# Side-chain swaps in a nanobody against a DUF317 protein

The target is a DUF317 domain-containing protein from Micromonosporaceae.

Target sequence: MYDVIEFLIRTRGGHEWPAIHRGRMPHVLTPAGWDCVGVSGCGCDYRLRCGDTEVSFSGEPVGWEVSFEGPMPKDVATRLVIAVAAQIEQETNQSIEWIQIDS

Starting nanobody, numbered sequentially rather than by an antibody scheme: QVQLQESGGGLVQAGGSLRLSCAASGSTLSKYRVGWYRQAPGKQRELVAVIIGTLTYYADSVKGRFTISRDNAKNTVYLQMDSLRPEDTAVYYCNAYLLPRREENYWGQGTQVTVSS

Co-folded model of the target and the binder:
Amino acid sequence: MYDVIEFLIRTRGGHEWPAIHRGRMPHVLTPAGWDCVGVSGCGCDYRLRCGDTEVSFSGEPVGWEVSFEGPMPKDVATRLVIAVAAQIEQETNQSIEWIQIDS
Amino acid sequence: QVQLQESGGGLVQAGGSLRLSCAASGSTLSKYRVGWYRQAPGKQRELVAVIIGTLTYYADSVKGRFTISRDNAKNTVYLQMDSLRPEDTAVYYCNAYLLPRREENYWGQGTQVTVSS
């Protein structure tokens, strides 16, 4: 049983999905220096396992919808999102923001 | 299983307003991401607006004219459509989905909006 923690990562100027080529997703969406590995999954564009927590990334017109399923605390999940948003900013050369989605 | 019913479509003159409703049964809509899409004859279905919790998104073509909102007590999502133009003529569809399990992805049957000049 998990509390699901969710975030949105989007362009600041247009509030849109920062497009990442499929072949680049493992590099851009895996936070460097974290103990996370890419894993296969259904229904999303890219998925990580970080310890016992699974992190799923889905590209939608609104942005990257990111969900955390597992024991990772919210503060840690937020730091992961910040790290990934920075990597997306570097990859796309666009200003990137993130927002926690209240359930 | 969620069932979605759109209402509020109709014929309106350019510059007019309509409010579309998407009422849900079978589950609470509040946990779903809800979007409005439209499809004009001979065109691909296109995203118009999405609401996720309190966050909203609008396509550039409707920004400033359309407003999406949610009433959790009525289990309903609305699309307020102001300053309507003939190019807004389309069938409007409500969509509700969850992530990461995109397999929970429900569509209504659509409501026609026709904007005359």
């Amino acid at each position: 049983m998990y509390d699901v923690i969710e975030f949105l990562i989007r362009t600041r100027g247009g509030h849109e999905w920062p497009a990442i080529h499929r072949g680049r997703m493992p590099h851009v969406l895996t936070p460097a220096g974290w103990d996370c590995v890419g894993v296969s999954g259904c229904g999303c564009d890219y998925r990580l396992r970080c310890g016992d927590t699974e992190v799923s990334f889905s590209g939608e017109p609104v942005g990257w919808e990111v969900s955390f399923e597992g024991p990772m605390p919210k503060d840690v999940a937020t730091r992961l999102v910040i790290a990934v948003a920075a990597q997306i900013e570097q990859e796309t050369n666009q200003s990137i923001e993130w927002i926690q989605i209240d359930s | 299983q969620v069932q979605l019913q759109e209402s509020g479509g109709g014929l309106v003159q350019a510059g007019g307003s309509l409010r579309l409703s998407c009422a849900a049964s079978g589950s609470t809509l509040s946990k779903y991401r809800v979007g409005w899409y439209r499809q004009a004859p001979g065109k691909q279905r296109e995203l118009v607006a999405v609401i996720i919790g309190t966050l909203t998104y609008y396509a550039d073509s409707v920004k400033g004219r359309f407003t999406i909102s949610r009433d959790n007590a009525k289990n309903t999502v609305y699309l307020q459509m102001d300053s309507l133009r003939p190019e807004d003529t389309a069938v409007y569809y409500c969509n509700a989905y969850l992530l990461p399990r995109r397999e929970e992805n429900y569509w209504g049957q659509g409501t026609q909006v026709t904007v005359s000049s």

All structures and binding outcomes here are computed predictions, and experiments might show something different.

1. How does the G53S+T56I mutant compare with the starting design in affinity for the target? It is predicted to fall short. Neither Gly53 nor Thr56, both in the binder's CDR2, holds a steady contact, yet the mutant cannot be placed reliably on the target. The contacts do not explain the loss, and the starting design remains the running best.

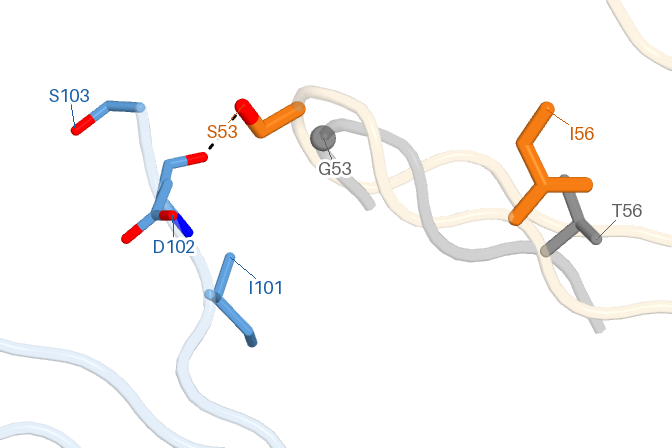
G53S+T56I near target Ile101, Asp102 and Ser103, with old side chains in gray, new ones in orange and target residues in blue. Throughout, dashed lines are the polar contacts of just the one model drawn; only those that persist from model to model count as bonds in the text.

2. Might the V50I+Y97R mutant be expected to bind more poorly? Yes, far poorer binding is expected. In the running best, Val50 in CDR2 rests against target Val62, and Tyr97 in CDR3 hydrogen-bonds to target Glu65. The mutant has no dependable binding position. Arginine might seem a natural partner for glutamate, but the pair is dropped, with neither swap separately to blame.

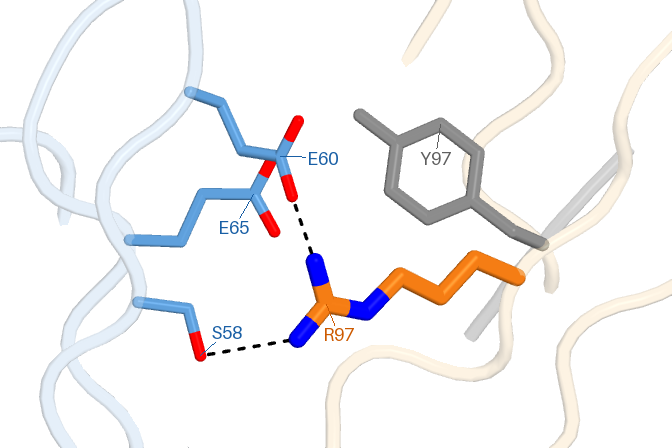
Y97R beside target Ser58, Glu60 and Glu65.

3. True or false: with L55R, the nanobody no longer binds as well as the running best. True; it is predicted to bind less well. Leu55 in CDR2 lies against target Ile99, and with arginine there the docking becomes uncertain. A charged group probably suits this hydrophobic spot poorly, and leucine stays.

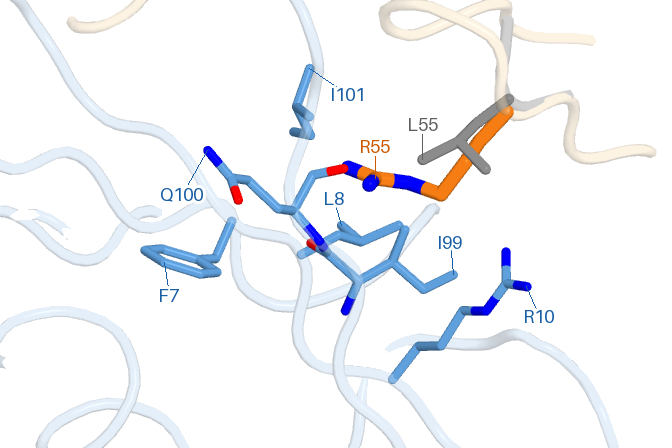
L55R, laid onto the earlier design's pose, near target Leu8, Arg10, Ile99 and Ile101.

4. After Y57K+Y97H, is binding tighter or looser? Looser, by prediction. Binder Tyr57 in CDR2 covers target Pro61 and Val62, while binder Tyr97 bonds to target Glu65. No trustworthy complex emerges for the mutant, which is set aside. Lysine lacks a flat ring and histidine has less reach than tyrosine, so either swap could be responsible.

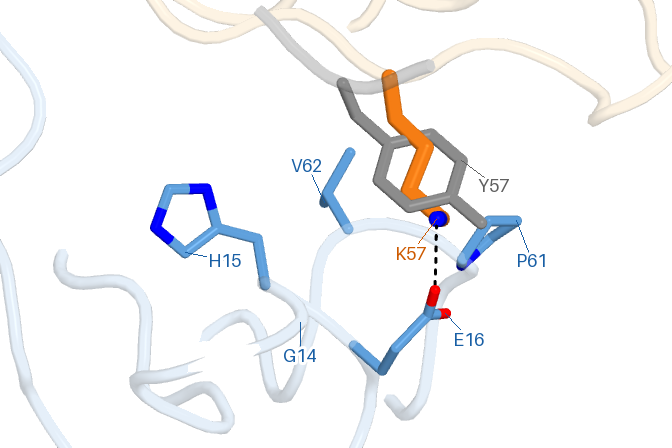
Y57K near target His15, Glu16, Pro61 and Val62.

5. Where does the V50M+R101Y mutant stand relative to the running best? Ahead of it in predicted binding. Binder Met50 keeps valine's contact with target Val62. In CDR3, Arg101 has no lasting partner, whereas Tyr101 lies against target Cys42, Arg47 and Glu69 and hydrogen-bonds to the latter two. Binder Pro100 also gains a backbone hydrogen bond with target Cys44, although some packing around target Pro61 and Val62 is lost. Tyrosine's ring and hydroxyl plausibly suit this partly charged patch, but the swaps are not tested apart. Both enter the new running best.

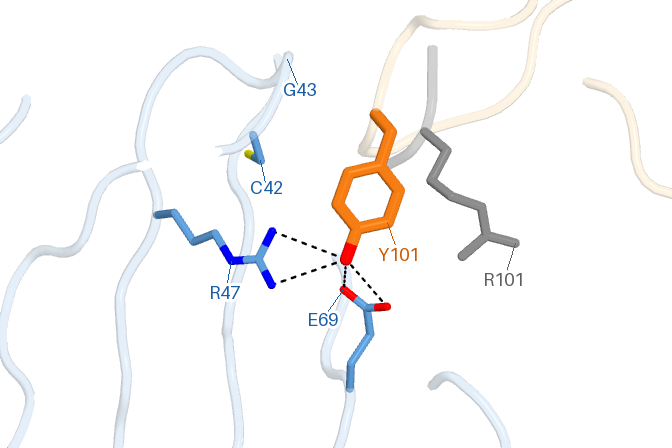
R101Y beside target Cys42, Gly43, Arg47 and Glu69.

6. Is the P100L+Y101H mutant worse at binding than the running best? Yes, it is modelled as worse. Binder Pro100 sits against target Ser56 and shares a backbone hydrogen bond with target Cys44, but leucine only grazes that area. Binder His101 keeps none of tyrosine's steady contacts, and its neighbours Leu99 and Arg102 also lose interactions. This stretch of CDR3 seems to work as a unit, and neither swap is kept.

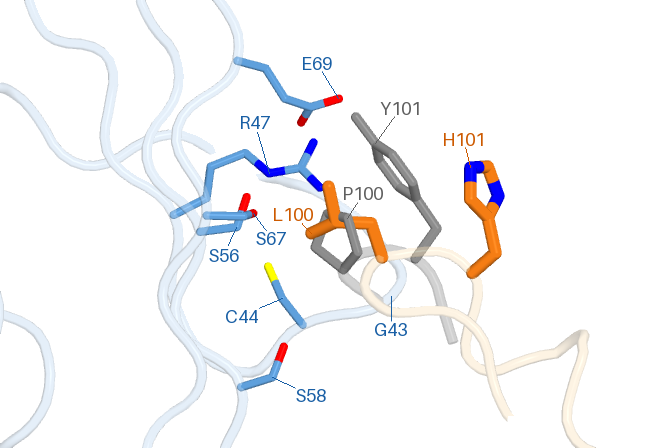
P100L+Y101H near target Cys44, Arg47, Ser56 and Glu69.

7. How does the L99N mutant compare with the running best in affinity? It is predicted to fall far short. Leu99 in CDR3 nestles against target Ser58 and Glu65, while asparagine finds no stable partner. The nanobody shifts, and its Pro100 loses the backbone bond to target Cys44. Although the nearby target residues are polar, leucine's nonpolar bulk appears to seat the loop.

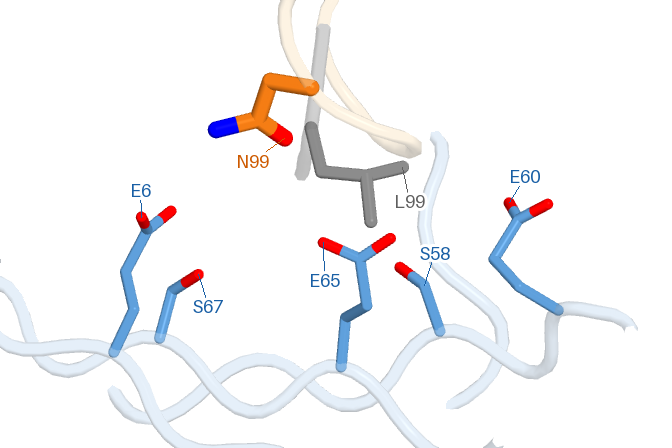
L99N near target Ser58, Glu60, Glu65 and Ser67.

8. Might the L99K mutant be expected to bind more poorly? Yes, much poorer binding is expected. Lysine could in principle pair with target Glu60 or Glu65, but it engages neither and gives up leucine's packing. Again the binder moves and the backbone bond to target Cys44 disappears. Together with the asparagine result, this suggests that shape matters more here than complementary charge, and Leu99 stays.

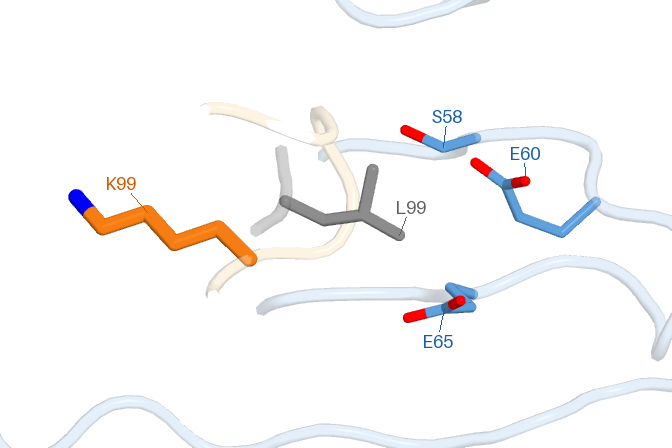
L99K beside target Ser58, Glu60 and Glu65.

9. True or false: with Y97N+L99N, the nanobody no longer binds as well as the running best. True; its computed binding is far weaker. The swaps remove binder Tyr97, which leans on target Glu60 and bonds to Glu65, along with binder Leu99, and the resulting complex is uncertain. Since L99N is very costly alone, this discarded pair says little about position 97.

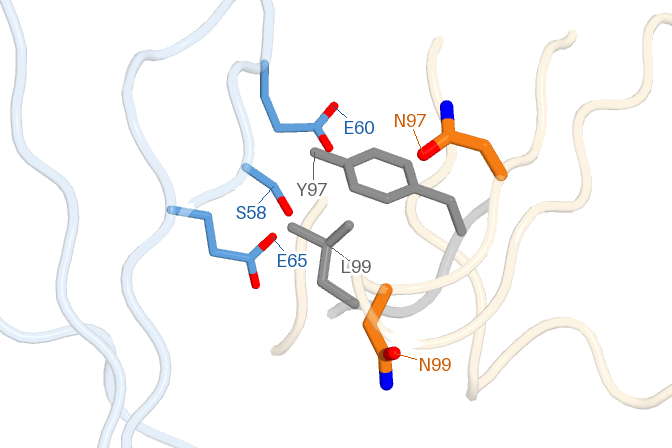
Y97N+L99N beside target Ser58, Glu60 and Glu65.

10. After R102K, is binding tighter or looser? Looser, as modelled. Arg102 in CDR3 forms salt bridges with target Asp45 and Glu60 and hydrogen-bonds to the backbone of target Gly43 and Gly59. Lysine preserves the salt bridges but loses those backbone bonds. Charge thus seems to be only part of the job, with arginine's broad guanidinium group reaching acceptors that a single amino group cannot.

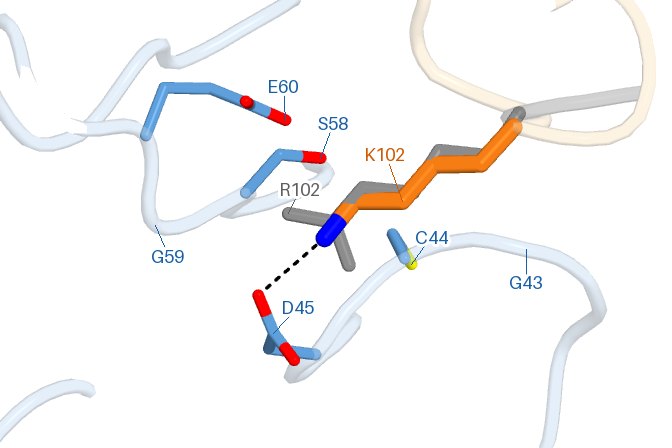
R102K among target Gly43, Asp45, Gly59 and Glu60.

11. Where does the R102Y mutant stand relative to the running best? Far behind in predicted binding, with no reliable placement on the target. Tyrosine cannot reproduce arginine's salt bridges to target Asp45 and Glu60. The larger loss than with lysine suggests that this acidic site needs a positive charge, and binder Arg102 is retained.

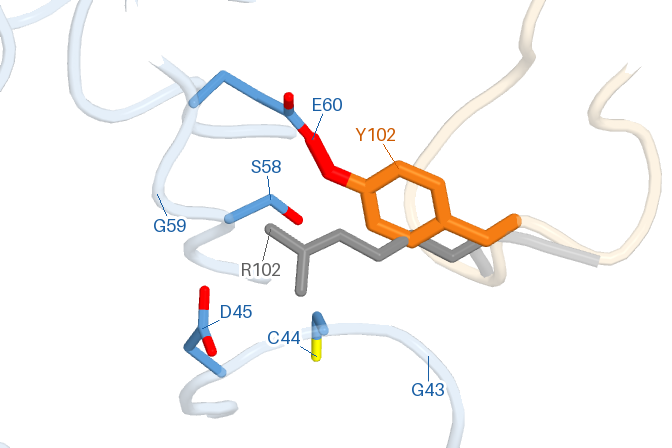
R102Y among target Gly43, Asp45, Ser58 and Glu60.

12. Is the I52V mutant worse at binding than the running best? No, they are predicted to be comparable. Ile52 in CDR2 touches target Ile101, and valine keeps that contact while also meeting target Val62. Elsewhere, binder Tyr97 gains a hydrogen bond to target Glu60 and binder Arg102 loses its bond to target Gly59. The position apparently tolerates either branched hydrophobic residue, and with no clear gain, Ile52 stays.

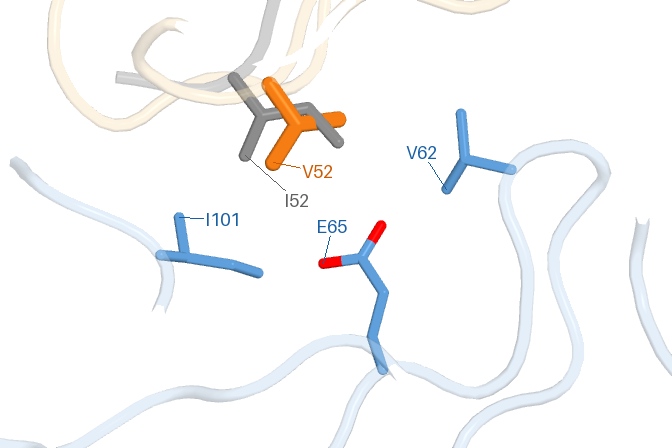
I52V near target Val62, Glu65 and Ile101.

13. How does the R33D mutant compare with the running best in affinity? It falls far short in the prediction. Arg33 in CDR1 makes salt bridges with target Glu6 and Glu65, and the aspartate mutant finds no convincing way to dock. A short, negative side chain probably turns that attraction into repulsion, and the arginine is kept.

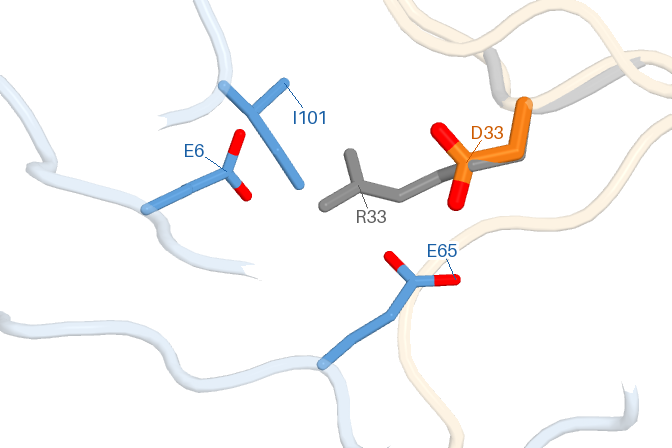
R33D, laid onto the earlier design's pose, near target Glu6, Glu65 and Ile101.

14. Might the L55I mutant be expected to bind more poorly? No; it is expected to bind better. In the running best, binder Leu55 only brushes target Leu8 and Ile99, whereas isoleucine settles against both and against target Ile101. Binder Leu47 and Ile52 regain contact with target Pro61 and Val62 respectively, though binder Asp60 comes near the like-charged target Glu16. Branching closer to the backbone seems to fit this hydrophobic patch better, and L55I joins the running best.

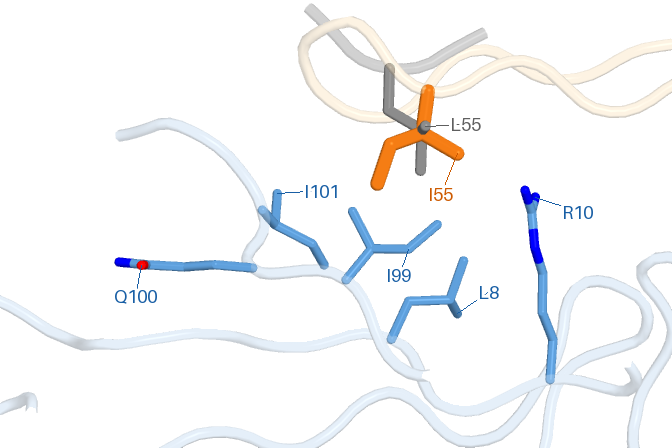
L55I beside target Leu8, Ile99 and Ile101.

15. True or false: with T54Y+P100L, the nanobody no longer binds as well as the running best. True; it is predicted to bind far less well. Thr54 in CDR2 lightly touches target Asp102, and tyrosine makes no steady contact there. Binder Leu100 meets target Glu69 but gives up proline's contacts with target Ser56 and Ser67 and the backbone bond to Cys44. Binder Tyr101 also loses its bond to target Arg47. Proline may hold CDR3 in shape, though P100L is not tested alone. Both swaps are dropped.

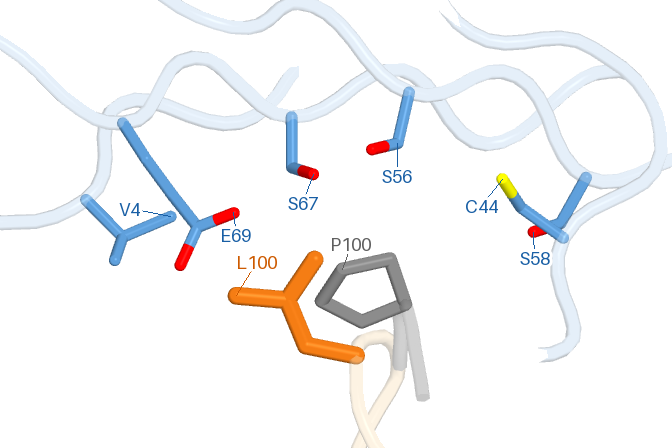
P100L near target Cys44, Ser56, Ser67 and Glu69.

16. After Y101T, is binding tighter or looser? Looser is the prediction. Threonine merely skims target Cys42 and Gly43, losing tyrosine's packing and its hydrogen bonds to target Arg47 and Glu69. Both side chains carry a hydroxyl, so the ring's reach and surface are the likely difference. This single swap supports a contribution from binder Tyr101 itself, which stays.

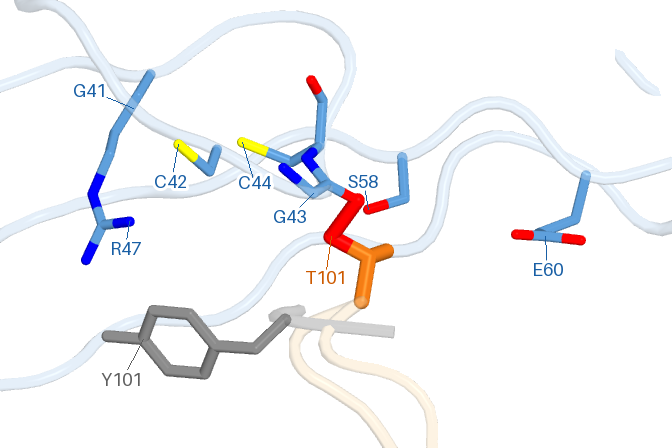
Y101T near target Cys42, Gly43 and Arg47.

17. Where does the T56S+R102S mutant stand relative to the running best? Far behind in computed binding. Binder Thr56 has only a glancing contact with target Arg10, while binder Arg102 holds salt bridges and backbone hydrogen bonds. The mutant has no well-defined docking and is discarded. Given the lysine and tyrosine results, losing arginine is the likelier cause, although T56S may contribute.

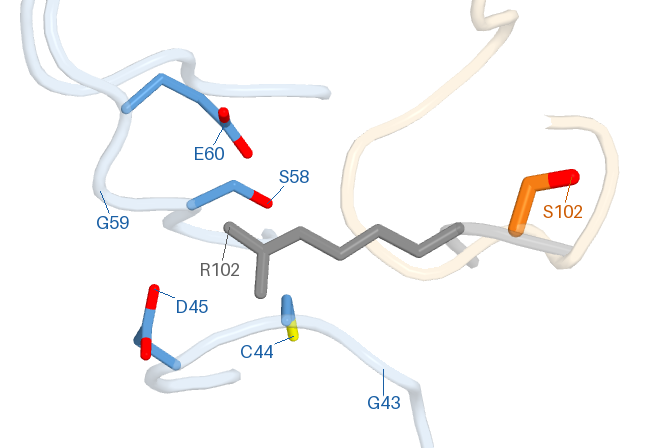
R102S, laid onto the earlier design's pose, near target Gly43, Asp45, Gly59 and Glu60.

18. Is the E103D mutant worse at binding than the running best? No, it is predicted to be better. Neither glutamate nor aspartate at this CDR3 position keeps in contact with the target, and binder Tyr97 loses its hydrogen bond to target Glu65. The contacts do not account for the gain. The shorter side chain might influence the loop's shape, but that is conjecture. E103D is carried forward.

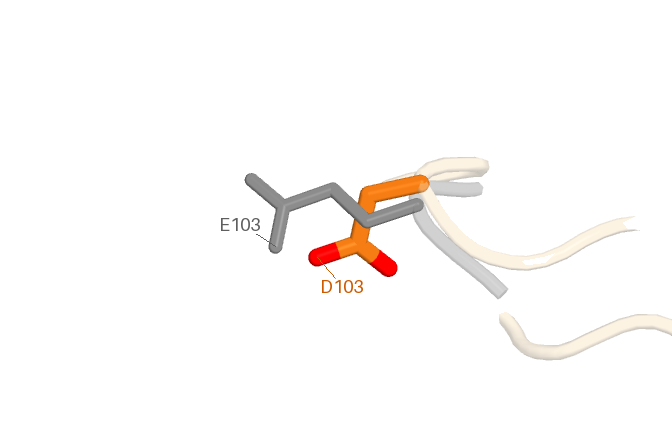
E103D, with no target residue close enough to be drawn.

The best design overall is V50M+L55I+R101Y+E103D. It is predicted to bind far better than the starting nanobody, and its interface is modelled with confidence.

Final sequence: QVQLQESGGGLVQAGGSLRLSCAASGSTLSKYRVGWYRQAPGKQRELVAMIIGTITYYADSVKGRFTISRDNAKNTVYLQMDSLRPEDTAVYYCNAYLLPYRDENYWGQGTQVTVSS

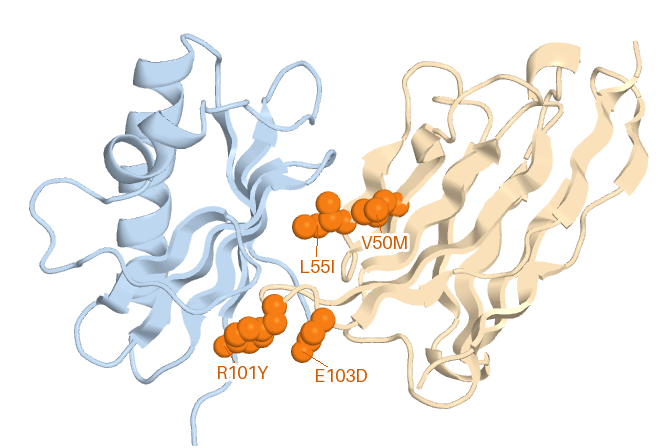
The final complex, with the target in pale blue, the binder in pale orange and the side chains that differ from the start as orange spheres.

Against this target, the predictions favor an interface built around binder positions 99 to 102. Leu99 supplies nonpolar bulk against target Ser58, Glu60 and Glu65, and Pro100 makes a backbone bond with target Cys44. Binder position 101 does best with tyrosine, whose ring and hydroxyl reach target Cys42, Arg47 and Glu69. Arginine is preferred at binder position 102, where it engages target Asp45, Glu60 and the nearby backbone, and at position 33, opposite target Glu6 and Glu65.

In CDR2, the predictions favor hydrophobic side chains, notably Ile55 against target Leu8, Ile99 and Ile101. Binder Met50, Ile52 and Tyr57 gather around target Val62, with valine about as good at position 52. The separate contributions of binder Met50, Tyr57, Tyr97 and Pro100 remain unresolved, and its Asp103 is favored for reasons the contacts do not reveal.

The predictions argue against replacing binder Arg33 or Arg102, shrinking its Tyr101, or putting arginine at position 55. They also disfavor a polar or charged side chain at binder position 99, even though acidic target residues lie close by.